# Binding beside a methionine on an acidic receiver domain

A methionine sits at the start of a helix, next to a surface crowded with aspartates and glutamates. This is the binding site on a response regulator receiver domain-containing protein from Chitinophagaceae, and the binder is a 67-residue helical minibinder. All structures and binding outcomes here are computed predictions, not measurements.

Target sequence: MPVGKRLILLVDDDPDDIELLDEAFSFYQPAPEIITAQSGRQALDMLMNRPADPLPDIIILDYNMPDMTGAEVLGALRNVERFNHTLKVIWSTSNATHYEKICKENGATHFFKKPDKMEELHALAGKLLSL

Starting binder: MRRRGERDEERERRRRQRRYRMYEYAEAIADLIERDRLGPREIARLILSMPVRMFLALLRVLRRRAR

In silico complex, binder last:
């Protein structure tokens, strides 16, 4: 992969949340390359069944999705060697501490609450790019 | 006391009304931008202070008008 370009997989069943975070990333230069999935199963299909595709540097997972939770997706990726160096981040409408603990036990490096205000979303995008 | 179905209908009506007003505000902001009533610093301050859903509405209005 070229140095300095980040590849981010964003997994979220809400297309508004996908659009918002994608737009927030676009405020930064260089902007990352974003690929998206709208379900846990779609994300796992993209990650597990297409081994020739470049691996994302960061996977950002919504926690509450209808088909699978973010923790369940993390569990499916656990102990798959080629993802050991991929950063796995949860973002969620809730910052309840028990969700964060479960996610970190399953391989998440970070857990963030989805912001309600643009200033916070903009800052979150910057923090994600600095990981 | 209202039935459960009537309470759910009222909640959904209020959500649609709130979304409609959000787009009315987005259209008004887009008008101000297009008429040069807001400078770049004022636009940045406005965007950073708004709810994420309001920004999304504004973005969609601006994209629609740009076509």
């Amino acid at each position: 992969m070229p140095v300095g370009k980040r590849l981010i997989l964003l997994v979220d069943d809400d297309p508004d949340d996908i659009e918002l975070l994608d737009e927030a990333f676009s405020f930064y230069q260089p902007a990352p390359e974003i690929i998206t999935a709208q379900s846990g199963r779609q994300a796992l299909d993209m990650l597990m069944n297409r081994p020739a595709d470049p691996l994302p540097d960061i996977i950002i997972l919504d926690y509450n999705m209808p088909d699978m939770t973010g923790a369940e997706v993390l569990g499916a990726l656990r102990n798959v060697e080629r993802f050991n160096h991929t950063l796995k981040v949860i973002w969620s409408t809730s910052n309840a501490t028990h969700y964060e603990k479960i996610c970190k036990e399953n391989g998440a490096t970070h857990f963030f609450k989805k912001p309600d205000k643009m200033e916070e979303l903009h800052a979150l995008a910057g923090k994600l790019l600095s990981l | 006391m209202r039935r459960r179905g009537e309470r759910d209908e009222e909640r959904e009506r209020r959500r649609r009304q709130r979304r409609y007003r959000m787009y009315e505000y987005a259209e008004a902001i887009a008008d101000l931008i297009e008429r040069d009533r807001l400078g770049p610093r004022e636009i940045a301050r406005l965007i950073l202070s708004m709810p994420v859903r309001m920004f999304l509405a504004l973005l969609r209005v601006l994209r629609r008008r740009a076509r």

At the start, binder Leu48 and Met50 form backbone hydrogen bonds with target Glu119 and Met118, respectively. Binder Val52 nestles among target Leu20, Met118 and Leu121, while binder Arg60 and Arg63 meet the acidic helix bearing target Asp16, Glu19 and Glu23. Every swap below is in the binder, and each variant is built on and compared with the best design so far.

## Helix 3 and its neighbours

Would you expect I47V/M50L/P51R/R63E to bind better or worse than the starting design?

Result: Far worse, by prediction, and no reliable pose emerges. Binder Arg63 had salt bridges to target Glu19 and Glu23, so a glutamate there plausibly brings repulsion. The other swaps, all near target Met118, may contribute.

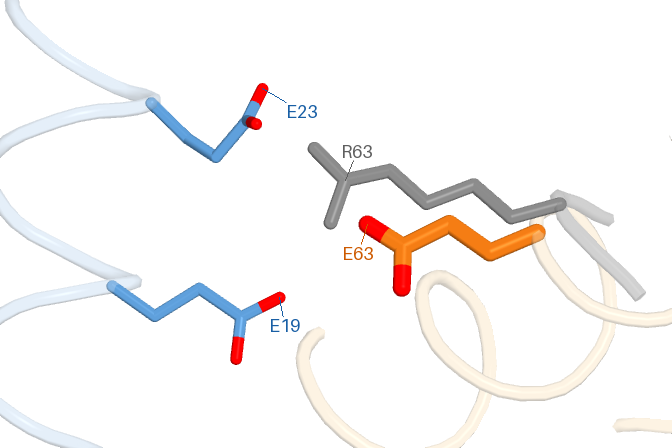
R63E, laid onto the earlier design's pose, near target Glu19 and Glu23, with the old side chain gray, the new one orange and target residues blue. In every panel, a dashed line is a polar contact in that particular model; the text counts only contacts that most of the models share.

How would you characterise the binding outcome of Y23E/V52P/R53K/F55Y?

Result: Improved predicted binding, and the swaps are kept. On helix 3, Pro52 fills the same niche as valine, though without the backbone hydrogen bond to target Asp116. Lys53 forms salt bridges with target Asp14 and Asp17, where arginine had no steady partner, and Tyr55 adds a hydrogen bond to target Glu23. Binder position 23 stays out of contact.

Elsewhere, binder Arg11 and Arg15 engage target Asp13, while binder Arg63 loses its salt bridges. Better pairing with the aspartates may explain the gain, but no swap is isolated.

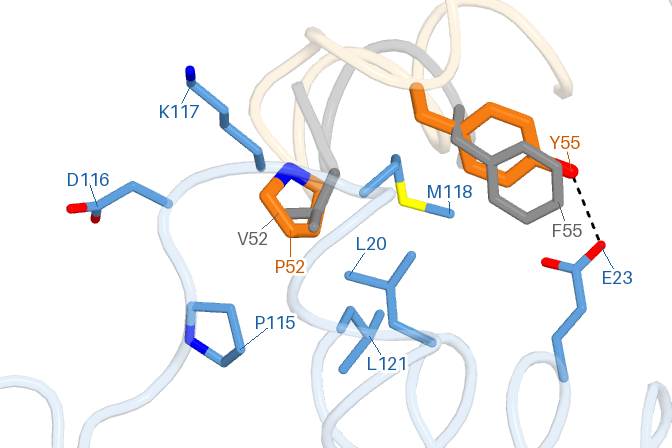
V52P and F55Y with target Leu20, Glu23 and the stretch from Pro115 to Met118, plus Leu121.

If you tried Y55F/L56M/R60S/R63Q, what would you anticipate?

Result: A steep predicted decline, with no dependable placement of the binder. These helix 3 swaps remove the hydroxyl that bonded to target Glu23 and the arginine that paired with target Asp16 and Glu19. They also replace the leucine resting against target Leu20. Losing polar partners for the acidic helix is a likely cause.

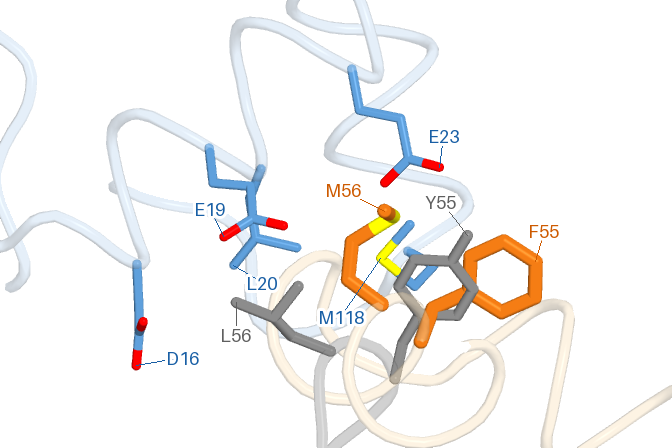
Y55F and L56M, laid onto the earlier design's pose, with target Asp16, Glu19, Leu20, Glu23 and Met118.

Before ordering R15I/S49W/Y55N/L59R, would you expect stronger or weaker binding?

Result: Much weaker in the model, which finds no trustworthy pose. Binder Arg15 had paired with target Asp13 and Asp14, and binder Tyr55 had lain against target Glu23 and Met118. Asparagine probably cannot cover the surface that the ring did. Binder positions 49 and 59 had only grazed the target.

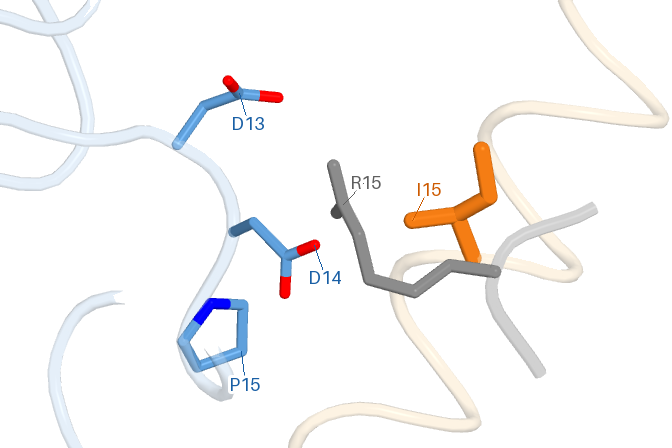
R15I, laid onto the earlier design's pose, beside target Asp13, Asp14 and Pro15.

How does binding respond to E6A/I47M/M50L/L59K?

Result: Predicted binding improves, making this the best design so far. Binder Leu59 only brushed target Glu23, whereas lysine forms a salt bridge with it, and binder Tyr55 now also touches target Leu20. In the binder's loop, Leu50 keeps the backbone bond to target Met118. Binder Met47 remains marginal and Ala6 makes no steady contact. The new charge pair is the most visible explanation, though it is not tested alone.

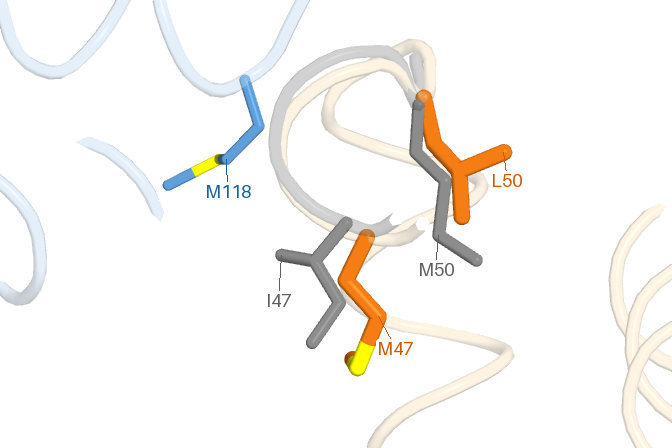
M50L and I47M beside target Met118.

## Around target Met118 and Asp13

What outcome would you anticipate from R45K/L48F/P52N/L56F?

Result: A large predicted decline, without a credible pose. Binder Pro52 sat among target Leu20, Met118 and Leu121, greasy company for a polar asparagine. Phenylalanines at binder positions 48 and 56 may crowd spaces that leucine fitted, and lysine replaces the arginine that paired with target Glu119.

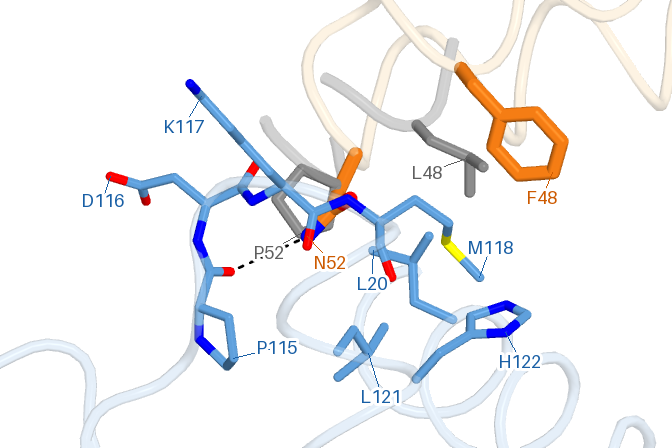
P52N and L48F with target Leu20, Met118, Leu121, His122 and neighbouring residues.

Is R15I/R19Y/P51W/R60N likely to bind better or worse?

Result: Far worse, the model suggests, and the binder's position becomes uncertain. The replaced arginines, on helices 1 and 3, had formed salt bridges with target Asp13, Asp14, Asp16 and Glu19. Stripping so much positive charge from an acidic interface is probably costly. Binder Trp51 also adds bulk where proline skimmed the target.

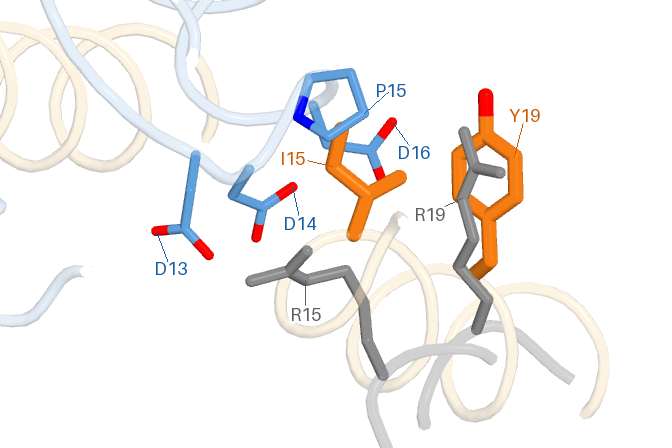
R15I and R19Y, laid onto the earlier design's pose, with target Asp13, Asp14, Pro15 and Asp16.

How would you describe binding after R11E/L48I/L50M/K53L?

Result: Severely impaired, by prediction. Binder Glu11 gives up arginine's salt bridge to target Asp13, and binder Leu53 still touches target Asp16 but cannot pair with Asp14 and Asp17. Binder Ile48 keeps its backbone bond to target Glu119 but loses the one to Met118, while binder Met50 bonds as leucine did. The lost charge pairs seem the likeliest cause.

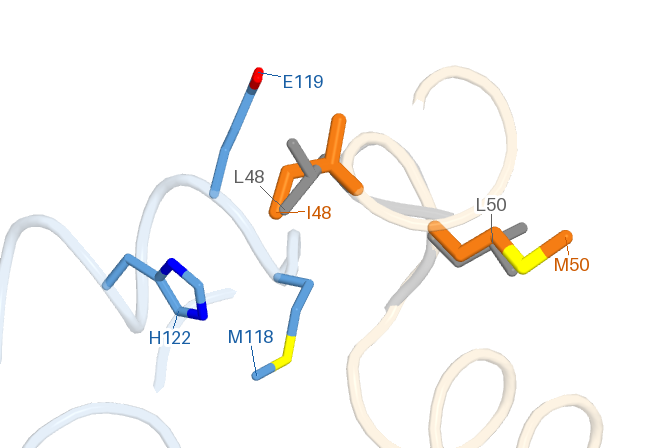
L48I and L50M with target Met118, Glu119 and His122.

What would you expect from trying R11H/R19I/P51R/L56I?

Result: A sharp decline in computed binding. On helix 1, His11 and Ile19 lose the salt bridges to target Asp13 and Asp16, and the unchanged Arg15 loses its own. Binder Ile56 keeps leucine's contacts. Binder Arg51 gains a salt bridge to target Asp116, and binder Lys59 one to Glu19, but these apparently cannot make up for helix 1 loosening.

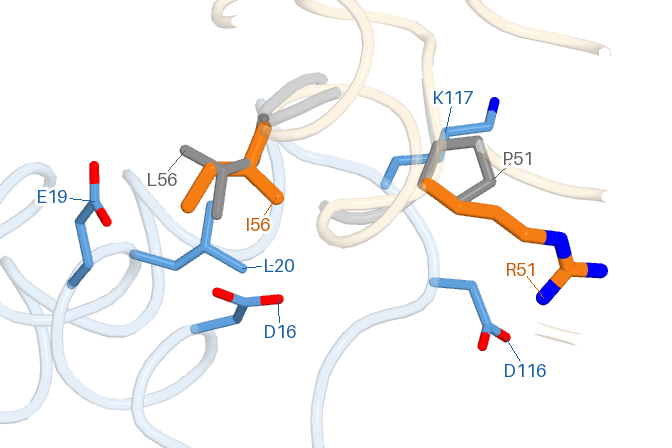
L56I and P51R with target Asp16, Glu19, Leu20, Asp116 and Lys117.

If you ordered R11L/L48F/S49E/P52L, should binding rise or fall?

Result: It is predicted to fall heavily, and no convincing pose is found. Binder position 11 loses the charge that paired with target Asp13, and Glu49 adds an acid near target Lys117 on a largely acidic surface. Larger side chains at binder positions 48 and 52 may disturb the close approach to target Met118.

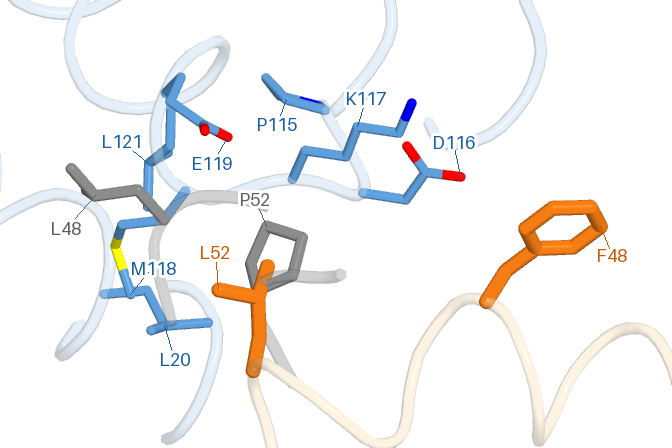
P52L and L48F with target Leu20, Met118, Glu119, Leu121 and neighbouring residues.

## Helix 1 and the aspartate cluster

How would you characterise the effect of D8G/R15L/A28P/L38P?

Result: Improved binding in the model, and all the swaps carry forward. Binder Leu15 rests against target Asp14, giving up arginine's salt bridges to Asp13 and Asp14, while binder Arg18 now pairs with target Asp14 and Asp16. A neighbouring arginine thus seems able to take over. Binder Gly8 removes an acid that grazed target Pro66. Neither new proline has a steady target contact, so the contacts cannot explain any part they play.

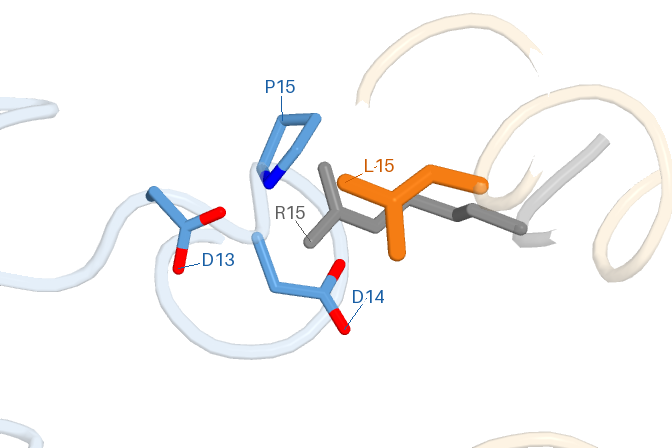
R15L beside target Asp13, Asp14 and Pro15.

What would you anticipate for R11N/L15K/L48H/P52I?

Result: A large predicted decline. Binder Lys15 pairs with target Asp13, but binder Asn11 lets go of it and Arg18 loses its salt bridges. Binder Ile52 fills its niche and adds a backbone bond to target Asp116, yet binder His48 and Leu50 lose their backbone bonds to the target's Met118–Glu119 segment. The losses at both ends of the interface appear to outweigh the gains.

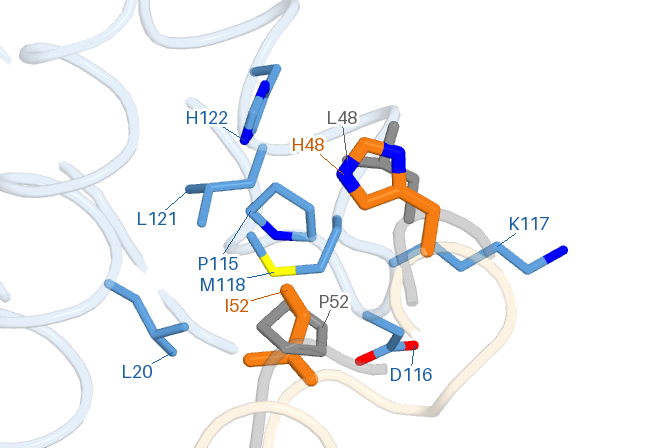
P52I and L48H with target Leu20, Asp116, Met118, Leu121, His122 and neighbouring residues.

Would R7L/L15E/R18M/L50A bind more or less tightly?

Result: Much less tightly, by prediction. Binder Glu15 puts negative charge beside target Asp13 and Asp14, and binder Met18 loses the salt bridges to Asp14 and Asp16. Binder Leu7 gives up only a faint touch on target Pro66, and Ala50 retains the backbone bond to target Met118. This points to the charge changes on helix 1.

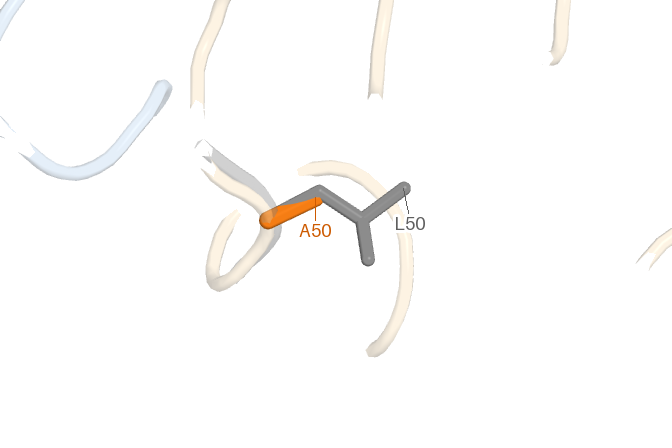
L50A, with no target residue close enough to be drawn.

What is the binding outcome of M47G/K53N/K59M/R60W?

Result: Greatly impaired predicted binding. Binder positions 53, 59 and 60 all lose their salt bridges, spanning target Asp14 to Glu23. Binder Trp60 leans on target Glu19 but offers no countercharge. Binder Gly47 stays peripheral, though its neighbour Leu48 loses a backbone bond to target Met118. Helix 3 seems to rely on its basic side chains.

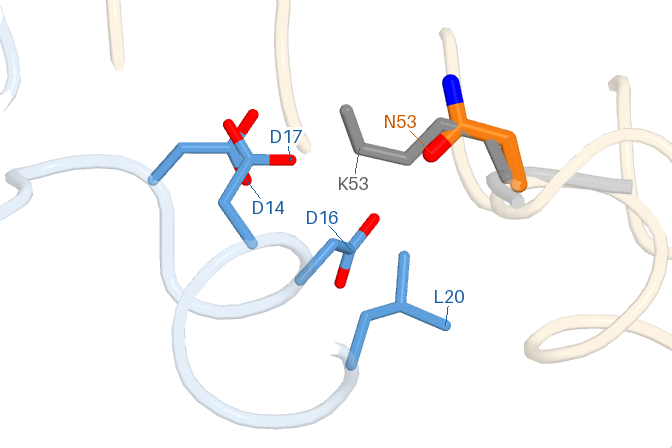
K53N with target Asp14, Asp16, Asp17 and Leu20.

If you tried R7Y/R11K/L15R/R60N, what would you expect?

Result: A predicted decline. Binder Tyr7 settles against target Pro66, and binder Lys11 preserves the salt bridge to target Asp13. Binder Arg15 pairs with target Asp13 and Asp14 again, but binder Arg18 loses its pairings, suggesting that the two arginines are alternatives. Binder Asn60 abandons target Asp16 and Glu19, which may account for the drop.

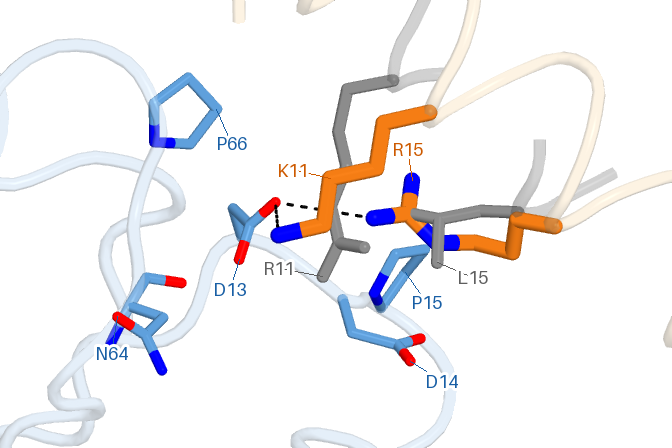
R11K and L15R with target Asp13, Asp14, Pro15, Asn64 and Pro66.

Would an order for L15E/R18H/L48I/R60S bring a better or worse binder?

Result: A far worse one, according to the model. Binder Glu15 faces the like charge of target Asp14, while binder His18 and Ser60 lose the arginines' salt bridges to target Asp14, Asp16 and Glu19. Binder Ile48 again loses the backbone bond to target Met118. Poorer charge matching probably dominates.

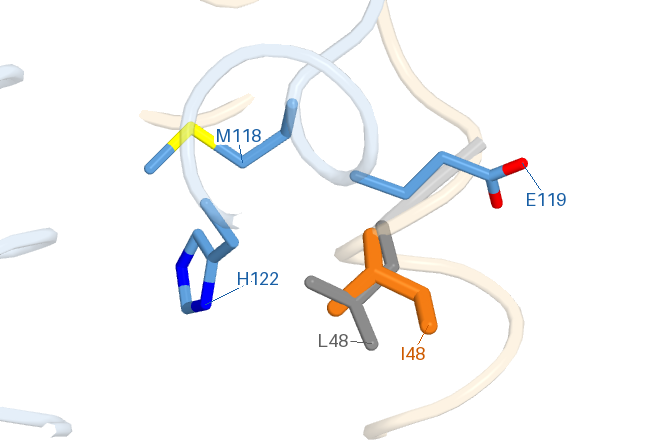
L48I with target Met118, Glu119 and His122.

How would you describe the outcome of R11L/L15F/K53Q/K59N?

Result: Impaired predicted binding. Binder Phe15 spreads across target Asp13, Asp14 and Pro15, and binder Leu11 still touches target Pro66. However, binder positions 11, 53 and 59 lose their salt bridges to target Asp13, Asp14, Asp17 and Glu23. The broader contact apparently does not replace those charges.

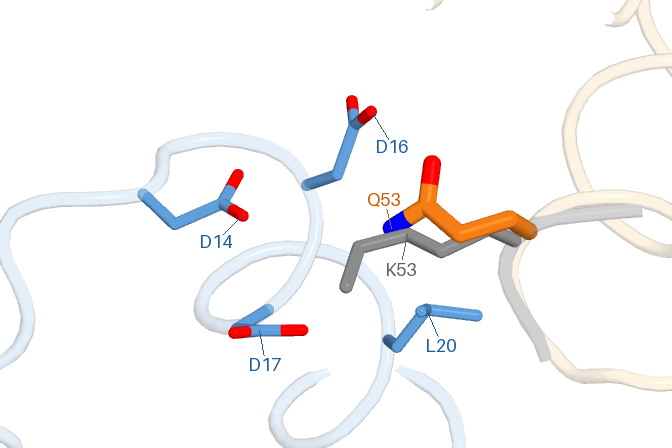
K53Q with target Asp14, Asp16, Asp17 and Leu20.

## What this target wants

The best design overall combines Y23E/V52P/R53K/F55Y, E6A/I47M/M50L/L59K and D8G/R15L/A28P/L38P. It is predicted to bind far better than the start, with a confidently modelled interface.

Final binder: MRRRGARGEERERRLRQRRYRMEEYAEPIADLIERDRPGPREIARLMLSLPPKMYLALKRVLRRRAR

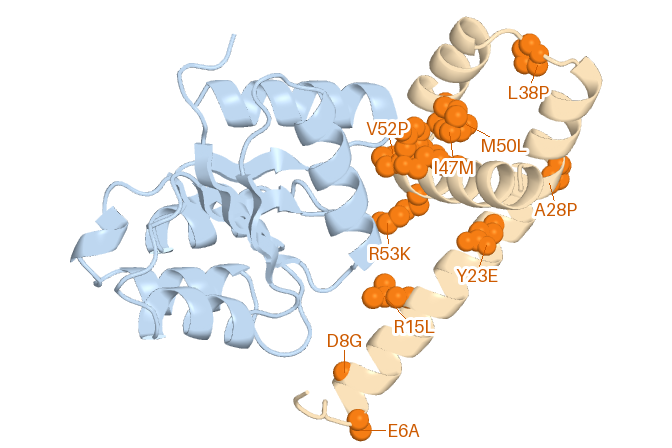
The whole final complex, with the target pale blue, the binder pale orange and side chains that differ from the start as orange spheres.

Above all, the predictions favor long, positively charged side chains facing the target's acids. On binder helix 1, Arg11 meets target Asp13, Arg18 meets Asp14 and Asp16, and Arg19 meets Asp16. On binder helix 3, Lys53 meets target Asp14 and Asp17, Lys59 meets Glu23, and Arg60 meets Asp16 and Glu19. Binder position 15 can be leucine when Arg18 supplies the charge nearby.

Around target Leu20 and Met118, the models favor a compact nonpolar residue such as proline at binder position 52, leucine at 56, and tyrosine at 55, whose hydroxyl reaches target Glu23. Binder Leu48 and Leu50 hold the target's Met118–Glu119 segment through backbone hydrogen bonds. Position 50 keeps its bond with several side chains, whereas every variant replacing Leu48 is predicted to bind much worse.

The predictions argue against acids facing the target's acidic patch, neutral replacements for the binder's paired lysines and arginines, and extra bulk at binder positions 48 and 52. Because the swaps always come in groups, each of these preferences is an inference from recurring patterns.